# Tuning a nanobody against a Sphingomonadales DUF3168 protein

An aspartate on one of the target's helices sat at the heart of this site, hemmed in by charged and hydrophobic side chains from the binder. The target was a DUF3168 domain-containing protein from Sphingomonadales, possibly just one domain of it, and the binder was a 123-residue nanobody. Nothing was measured at the bench: all structures and outcomes here were computed.

Target sequence: MTLDDFTTTIADAIKSDPEFRSMDMPFHLGIPPADQAGKPMVPCVTLDGLLCIDDKIGTWTGNLNLWGDDMSLSFIQLSQRFLRILDGTSIVQTSGFLSRPEPENAINRSLYPVRFYITA

Starting nanobody: QVQLVESGGGLVQAGGSLRLSCAASGAISSVRFYTWFRQAPGKEREFVAAVLSKIPFTTYLPSVKGRFTISRDNAKNTVYLQMSSLKPEDTAVYYCGGEESPLYYTGKSKMYWGQGTQVTVSS

In silico complex, binder last:
């Protein structure tokens, strides 16, 4: 599985989920894109913090992030759903997520530390 | 281009079972995942189930989870929807879809549709 295959497979899993599909949940590398006023466009999923820790075996780590403007427990429920999607793919190792809201920007975030394997 | 042809629809009594088939042909390597949608008269098309092309990952509409199973036969390039415990509310035209998602979601997905197959569940 190449890095491109990994990222597209995660994106496909998101788009195939009925709830994430109904939200038109986009997937980006890096940070959420900004609107014309410079405000992050949410909801979205991002992948950042990519680190190749062993190029011979192809061991990588990174962060998947779920971003939204919902500051309620419904966002935690959505975050649990994304965890189940990730577990269901079996291509990424994660044990959970960390809540990282940014209330000064009215943005909520769940961060999923991930480990995965990439071959050339 | 990708062609999708559904079959296996029909009339069945409530509590019964049907298996729908979707034969995929053409440039099918471009299809990222397959879907089943359904449309009842006067209603919008409703997502039913999806299966990814590269891994055995499936998703379902909550109301059909546990009753319907989506699967693939890669040797036949065919996607199935096994429907059991059918209810009159499941009556609809069932459409097979195939999504060609771009790498990194940049741009619109190209969606391929079949012609549909009628499923009628009598009480």
């Amino acid at each position: 599985m190449t890095l491109d295959d990994f990222t597209t497979t995660i994106a496909d899993a998101i788009k195939s989920d009925p709830e994430f599909r109904s939200m038109d949940m986009p997937f980006h590398l890096g940070i959420p894109p900004a609107d014309q006023a410079g405000k992050p466009m949410v909801p979205c999923v991002t992948l950042d913090g990519l680190l190749c820790i062993d190029d011979k075996i192809g061991t990588w780590t990174g962060n998947l992030n779920l971003w939204g403007d919902d500051m309620s427990l419904s966002f935690i429920q959505l975050s649990q759903r994304f965890l189940r999607i990730l577990d269901g793919t079996s291509i990424v190792q994660t044990s959970g997520f960390l809540s990282r809201p940014e209330p000064e920007n009215a943005i909520n975030r769940s961060l999923y530390p991930v480990r995965f394997y990439i071959t050339a | 281009q990708v062609q999708l042809v559904e079959s296996g629809g029909g009339l069945v009594q409530a509590g019964g079972s049907l298996r729908l088939s979707c034969a995929a042909s053409g440039a099918i390597s471009s299809v990222r995942f397959y879907t089943w949608f359904r449309q009842a008269p006067g209603k919008e098309r409703e997502f039913v189930a999806a299966v990814l092309s590269k891994i055995p990952f499936t998703t379902y509409l909550p109301s059909v989870k546990g009753r319907f199973t989506i699967s693939r036969d890669n040797a036949k390039n065919t996607v199935y929807l096994q429907m059991s415990s059918l209810k009159p509310e499941d009556t609809a035209v069932y459409y097979c879809g195939g999504e060609e998602s771009p790498l990194y979601y940049t741009g619109k997905s190209k969606m391929y549709w079949g012609q549909g197959t009628q499923v009628t569940v009598s009480s």

Numbering runs sequentially along each chain, without an antibody scheme. The central aspartate was the target's Asp12, which formed a salt bridge with nanobody Arg32. Every swap below was made in the nanobody and compared with the reference, meaning the best design up to that point.

## Glu99Phe/Leu103Phe

In CDR3, Glu99 formed a salt bridge with target Arg21, and Leu103 rested against target Thr8. The flag on this pair was a large predicted affinity loss, so the starting design remained the reference.

No reliable binding geometry emerged. Phenylalanine cannot supply the negative charge that paired with the arginine, which was a plausible cause, but the two swaps could not be separated here.

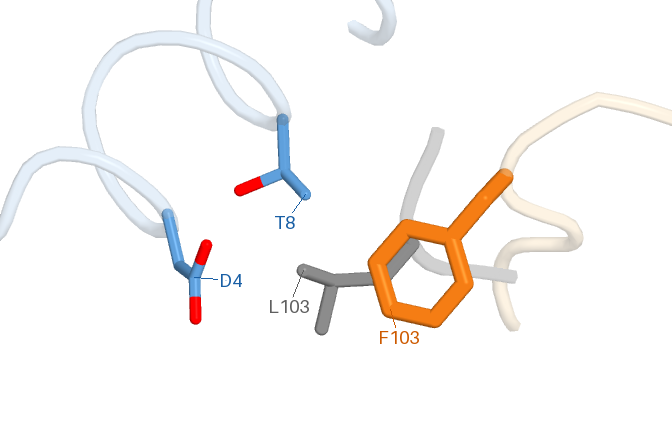
Leu103Phe overlaid on the reference pose near target Asp4 and Thr8, with the old side chain gray, the new one orange and target residues blue. In every panel, a dashed line is a polar contact in that particular model; the description keeps to bonds found in a majority of the models.

## Phe33Ile

Phe33 in CDR1 lay against target Asp12, Lys15 and Ser16. On a quick pass, isoleucine seemed to help predicted binding, and this design became the reference.

Ile33 kept Asp12 and Lys15 but let go of Ser16, while nanobody Ile55 picked up target Ile91. A smaller hydrophobic side chain may have let the loops settle more comfortably against the helix.

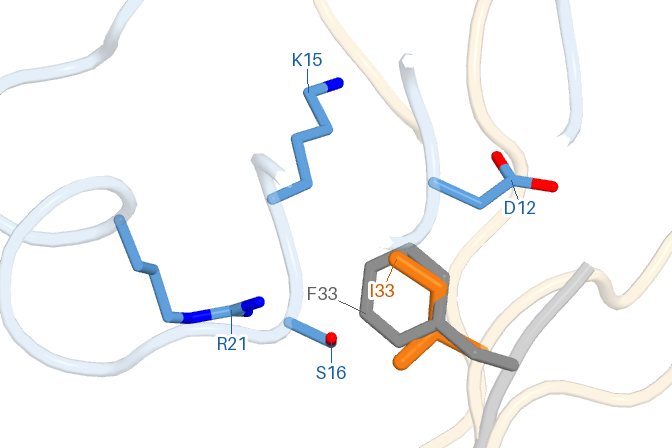
Phe33Ile beside target Asp12, Lys15, Ser16 and Arg21.

## Leu52Asp

Leu52 in CDR2 covered target Asp12 and Ala13. Computed binding with aspartate was much weaker, and the swap was dropped.

The complex could not be modelled with confidence. The swap probably cost hydrophobic packing while placing a negative charge next to the target's own Asp12.

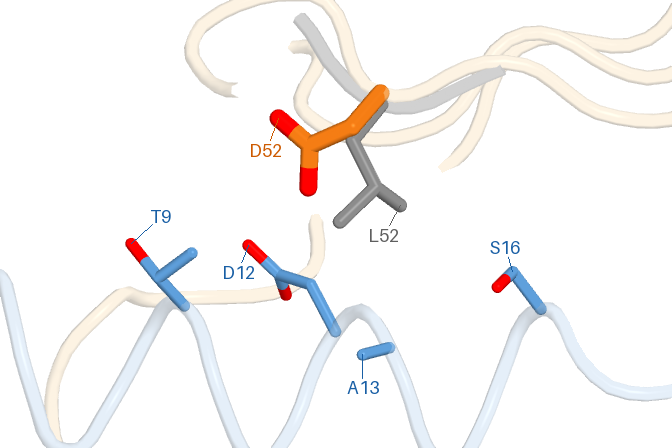
Leu52Asp overlaid on the reference pose near target Thr9, Asp12, Ala13 and Ser16.

## Leu52Asn/Ile55Phe

This design changed the same leucine along with Ile55, a CDR2 neighbor that touched target Thr9, Thr89 and Ile91. The pair seemed to diminish predicted affinity sharply and was discarded.

Again, there was no trustworthy pose. Asparagine may have been too polar for the patch around Ala13, or phenylalanine too bulky for position 55, or both.

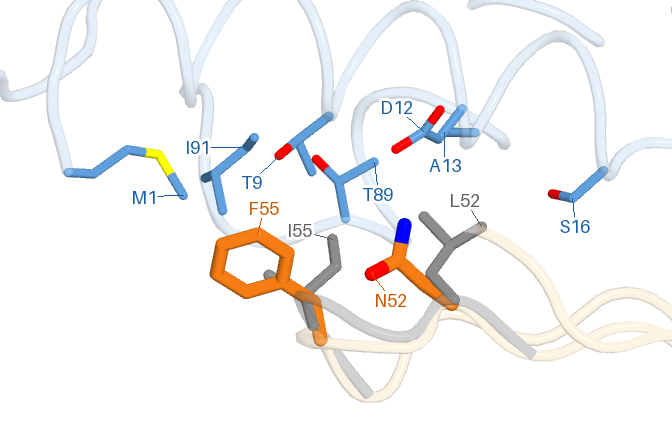
Leu52Asn/Ile55Phe overlaid on the reference pose near target Met1, Thr9, Asp12, Ala13, Ser16, Thr89 and Ile91.

## Phe57Tyr/Ser101Gly/Met111Ile

Phe57 in CDR2 nestled against target Ala13, Ile85, Gly88 and Thr89. In CDR3, Ser101 hydrogen-bonded to target Asp12, and Met111 grazed target Arg21. The flag here was a predicted affinity gain, and all three swaps entered the reference.

Tyr57 kept the same partners, Gly101 gave up the hydrogen bond and only brushed Asp12, and Ile111 stayed marginal. These contacts did not explain the gain, and no single swap could claim it. The serine's hydrogen bond was apparently dispensable in this combination.

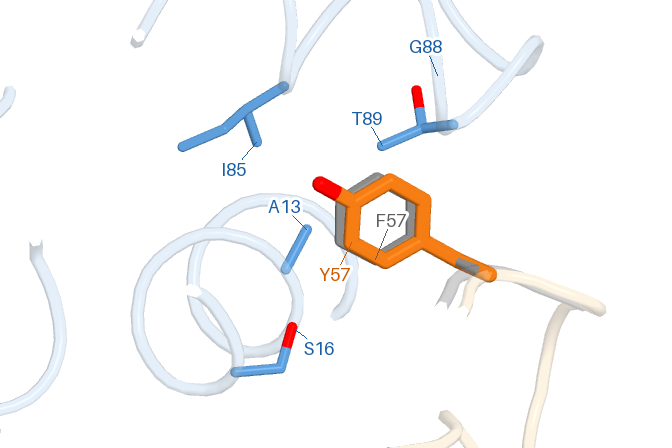
Phe57Tyr beside target Ala13, Ser16, Ile85, Gly88 and Thr89.

## Thr59Ala/Gly101His

Thr59 in CDR2 hydrogen-bonded to the backbone of target Ser16 and leaned on Ser16 and Asp17. Gly101 made only glancing contact with target Asp12. At first look, the pair seemed to hurt modelled binding, so the reference stood.

Ala59 merely skimmed target Ser16, Asp17 and Pro18, and His101 did little more at Ala11 and Asp12. Losing the threonine hydroxyl was a reasonable suspect, although the histidine may have contributed.

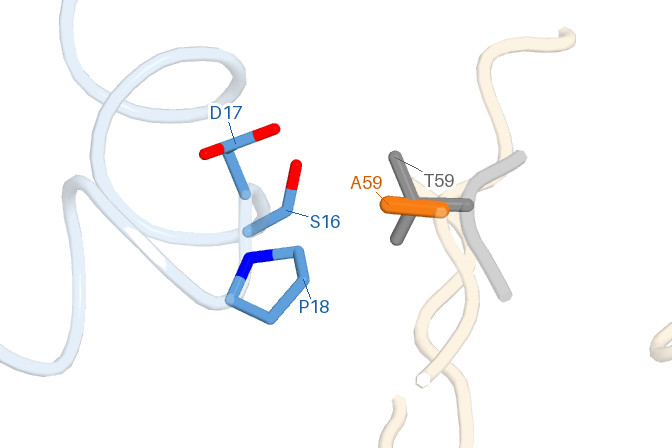
Thr59Ala beside target Ser16, Asp17 and Pro18.

## Gly107Asn

Gly107 in CDR3 used its backbone to hydrogen-bond with target Lys15. Computed binding with asparagine was essentially unaltered, and glycine was retained.

Asn107 preserved that bond, added another to the backbone of target Asp24, and touched Asp24 and Pro26. New polar contacts often do little more than repay the cost of displacing water, which may be why they brought no clear benefit.

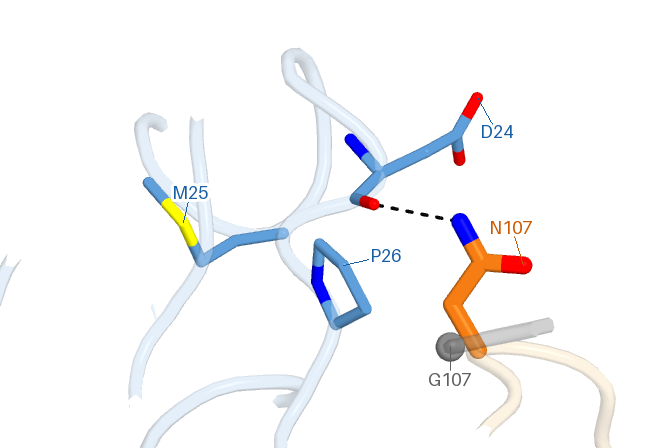
Gly107Asn beside target Asp24, Met25 and Pro26.

## Pro102Phe/Tyr104Leu

In CDR3, Pro102 sat against target Ala11, Asp12 and Lys15. Tyr104 hydrogen-bonded to target Thr7 and paired backbone to backbone with target Phe27. Together, the swaps seemed to lower predicted affinity, and neither was kept.

Phe102 touched target Ala11 and Phe27, while Leu104 contacted Thr7 and Phe27 without either hydrogen bond. Nanobody Lys54 also lost its salt bridge to target Asp5. New links appeared from nanobody Arg32 to target Thr9, and from nanobody Glu99 and Ser109 to target Lys15, but apparently could not compensate. The loop may have lost its fit through either swap.

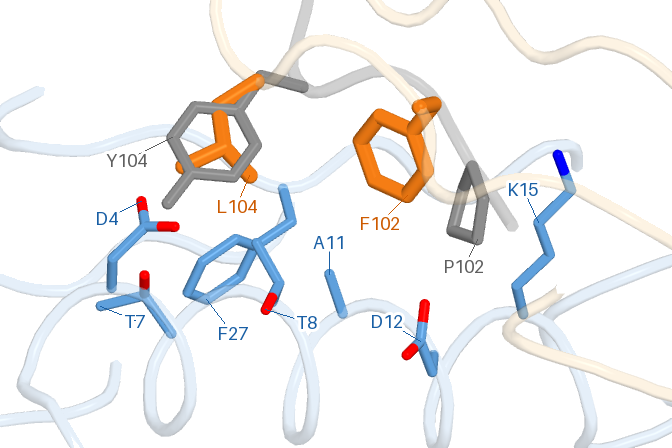
Pro102Phe/Tyr104Leu beside target Asp4, Thr7, Thr8, Ala11, Asp12, Lys15 and Phe27.

## Thr35Val/Ser53Arg

Thr35 in CDR1 only just reached target Arg21, and Ser53 in CDR2 had no consistent partner on the target. The pair was flagged for a predicted rise in affinity and became part of the reference.

Val35 remained peripheral, and Arg53 found no stable partner either. Farther away, nanobody Tyr105 gained a backbone-to-backbone hydrogen bond with target Phe27. The benefit may have come indirectly through loop positioning, but it could not be assigned to either swap.

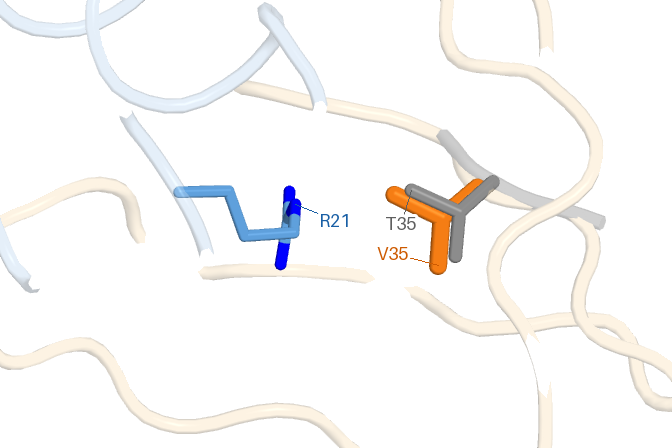
Thr35Val beside target Arg21.

## Leu52Arg

Leu52 still lay over target Asp12 and Ala13. A quick pass on arginine suggested serious harm to predicted binding, and leucine stayed.

No dependable pose came back. Although arginine could in principle pair with Asp12, nanobody Arg32 already served that role. As with aspartate, a charged group probably made a poor substitute for snug nonpolar packing.

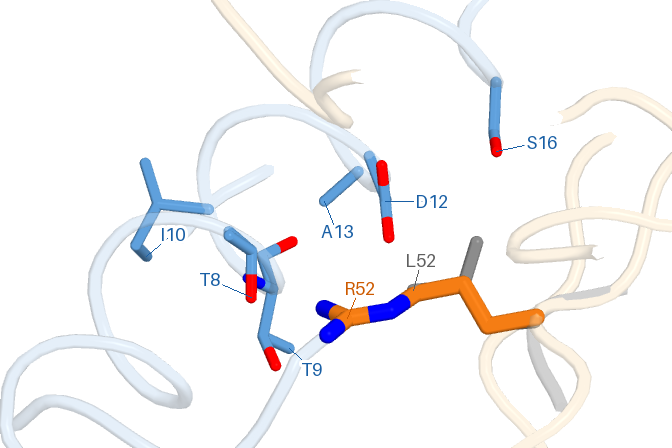
Leu52Arg overlaid on the reference pose near target Thr8, Thr9, Ile10, Asp12, Ala13 and Ser16.

## Thr59Tyr

Thr59 touched target Ser16 and hydrogen-bonded to its backbone. Computed binding was weaker with tyrosine, so the reference was unchanged.

Tyr59 reached target Asp17 and Pro18 and hydrogen-bonded to Arg81, abandoning Ser16. In CDR3, the backbone bond to target Phe27 passed from Tyr105 to Tyr104, which also engaged target Thr8. Both alanine and tyrosine had forfeited the Ser16 bond, suggesting that a short hydroxyl-bearing side chain suited this spot.

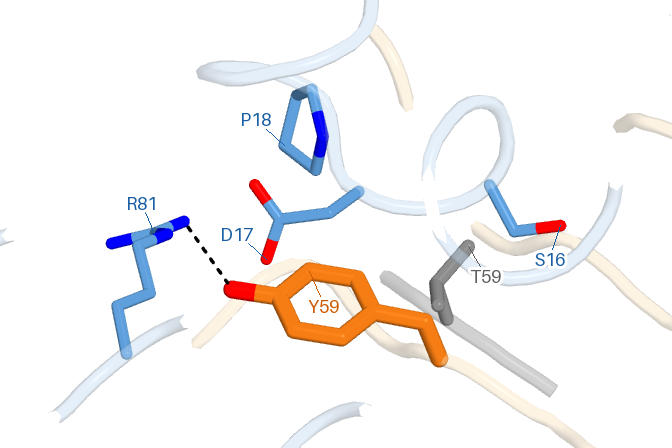
Thr59Tyr beside target Ser16, Asp17, Pro18 and Arg81.

## Leu52Tyr

Here an aromatic ring replaced the leucine over target Asp12 and Ala13. Tyrosine seemed to cut predicted affinity severely and was not adopted.

The nanobody could not be placed with any certainty. Since an uncharged ring fared as poorly as either charge, the position probably demanded leucine's size and shape as well as its hydrophobicity.

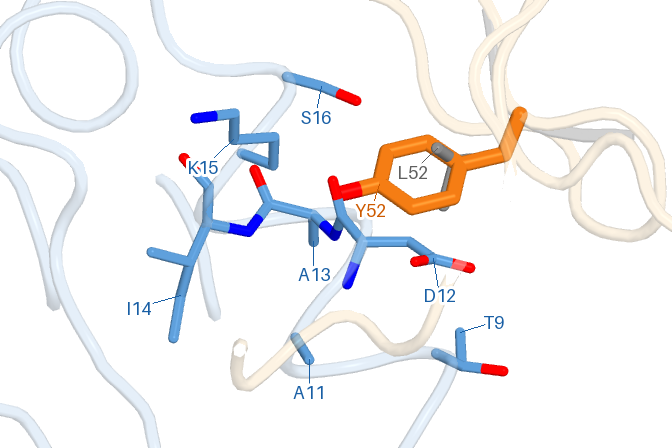
Leu52Tyr overlaid on the reference pose near target Thr9, Ala11, Asp12, Ala13, Ile14, Lys15 and Ser16.

## Glu99Lys

This swap reversed the charge of the CDR3 glutamate paired with target Arg21. It raised a flag for a steep predicted loss of affinity, and Glu99 remained.

No convincing complex was obtained. Lysine would have removed the salt bridge and put a positive charge near target Arg21 and Lys15, likely trading attraction for repulsion.

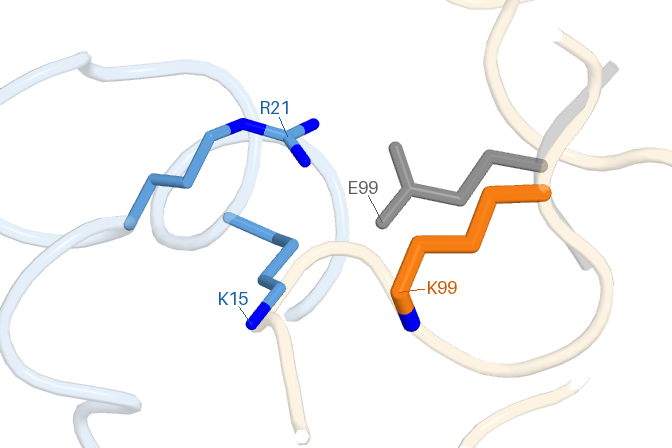
Glu99Lys overlaid on the reference pose near target Lys15 and Arg21.

## Pro102Val

Pro102 fitted against target Ala11, Asp12 and Lys15. On a quick read, valine seemed to hurt computed binding, so proline was kept.

Val102 held on to Lys15 alone, and nanobody Tyr105 lost its backbone bond to target Phe27, though nanobody Phe37 gained contact with target Arg21. Valine and the earlier phenylalanine both lost Asp12, suggesting that proline's compact, rigid ring held CDR3 against the helix.

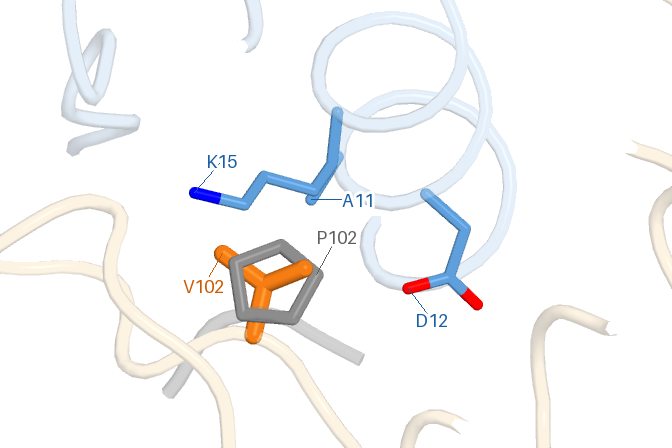
Pro102Val beside target Ala11, Asp12 and Lys15.

## Glu99Gln

Glutamine offered nearly the same shape as the glutamate bridging to target Arg21, without its charge. Computed binding was far weaker, and the swap was set aside.

Gln99 still hydrogen-bonded to Arg21, but the pose moved. Nanobody Ile55 lost target Ile91, and nanobody Pro102 lost target Ala11 and Asp12. Taken with the phenylalanine and lysine designs, this implied that the negative charge itself anchored the complex.

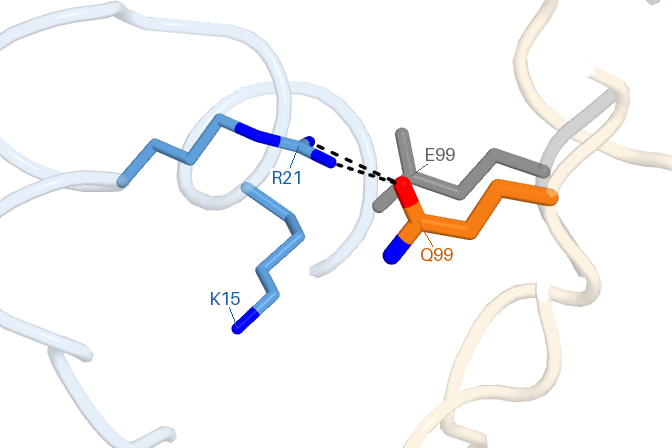
Glu99Gln beside target Lys15 and Arg21.

## The resulting design and what this target wants

The best design overall carried Phe33Ile/Thr35Val/Ser53Arg/Phe57Tyr/Ser101Gly/Met111Ile. It was predicted to bind far better than the start, with a confidently modelled interface.

Final nanobody: QVQLVESGGGLVQAGGSLRLSCAASGAISSVRIYVWFRQAPGKEREFVAAVLRKIPYTTYLPSVKGRFTISRDNAKNTVYLQMSSLKPEDTAVYYCGGEEGPLYYTGKSKIYWGQGTQVTVSS

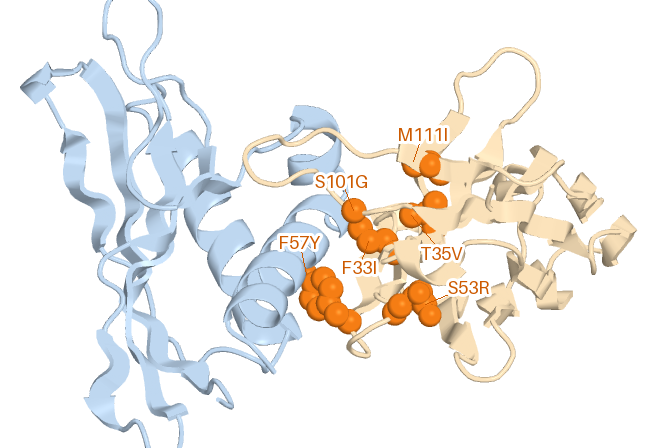
The whole final complex, with the target pale blue, the nanobody pale orange and side chains that differ from the start as orange spheres.

The predictions favored two nanobody residues above all: negatively charged Glu99 facing target Arg21, and medium-sized, aliphatic Leu52 over target Asp12 and Ala13. Along the same helix, they preferred isoleucine to phenylalanine at nanobody position 33, a rigid proline at 102, and a threonine at 59 to bond with the target's Ser16 backbone.

Around that core, nanobody Ile55 and an aromatic ring at 57 covered the target patch spanning Ile85 to Ile91. Nanobody Arg32, Lys54 and Lys108 paired with target Asp12, Asp5 and Asp24, respectively, though these bridges were never tested by swapping them. CDR3 added backbone hydrogen bonds to target Lys15 and Phe27.

The predictions argued against charge or an aromatic ring at nanobody position 52, against neutralizing or reversing Glu99, and against trading the close fit of Thr59 or Pro102 for new contacts farther out.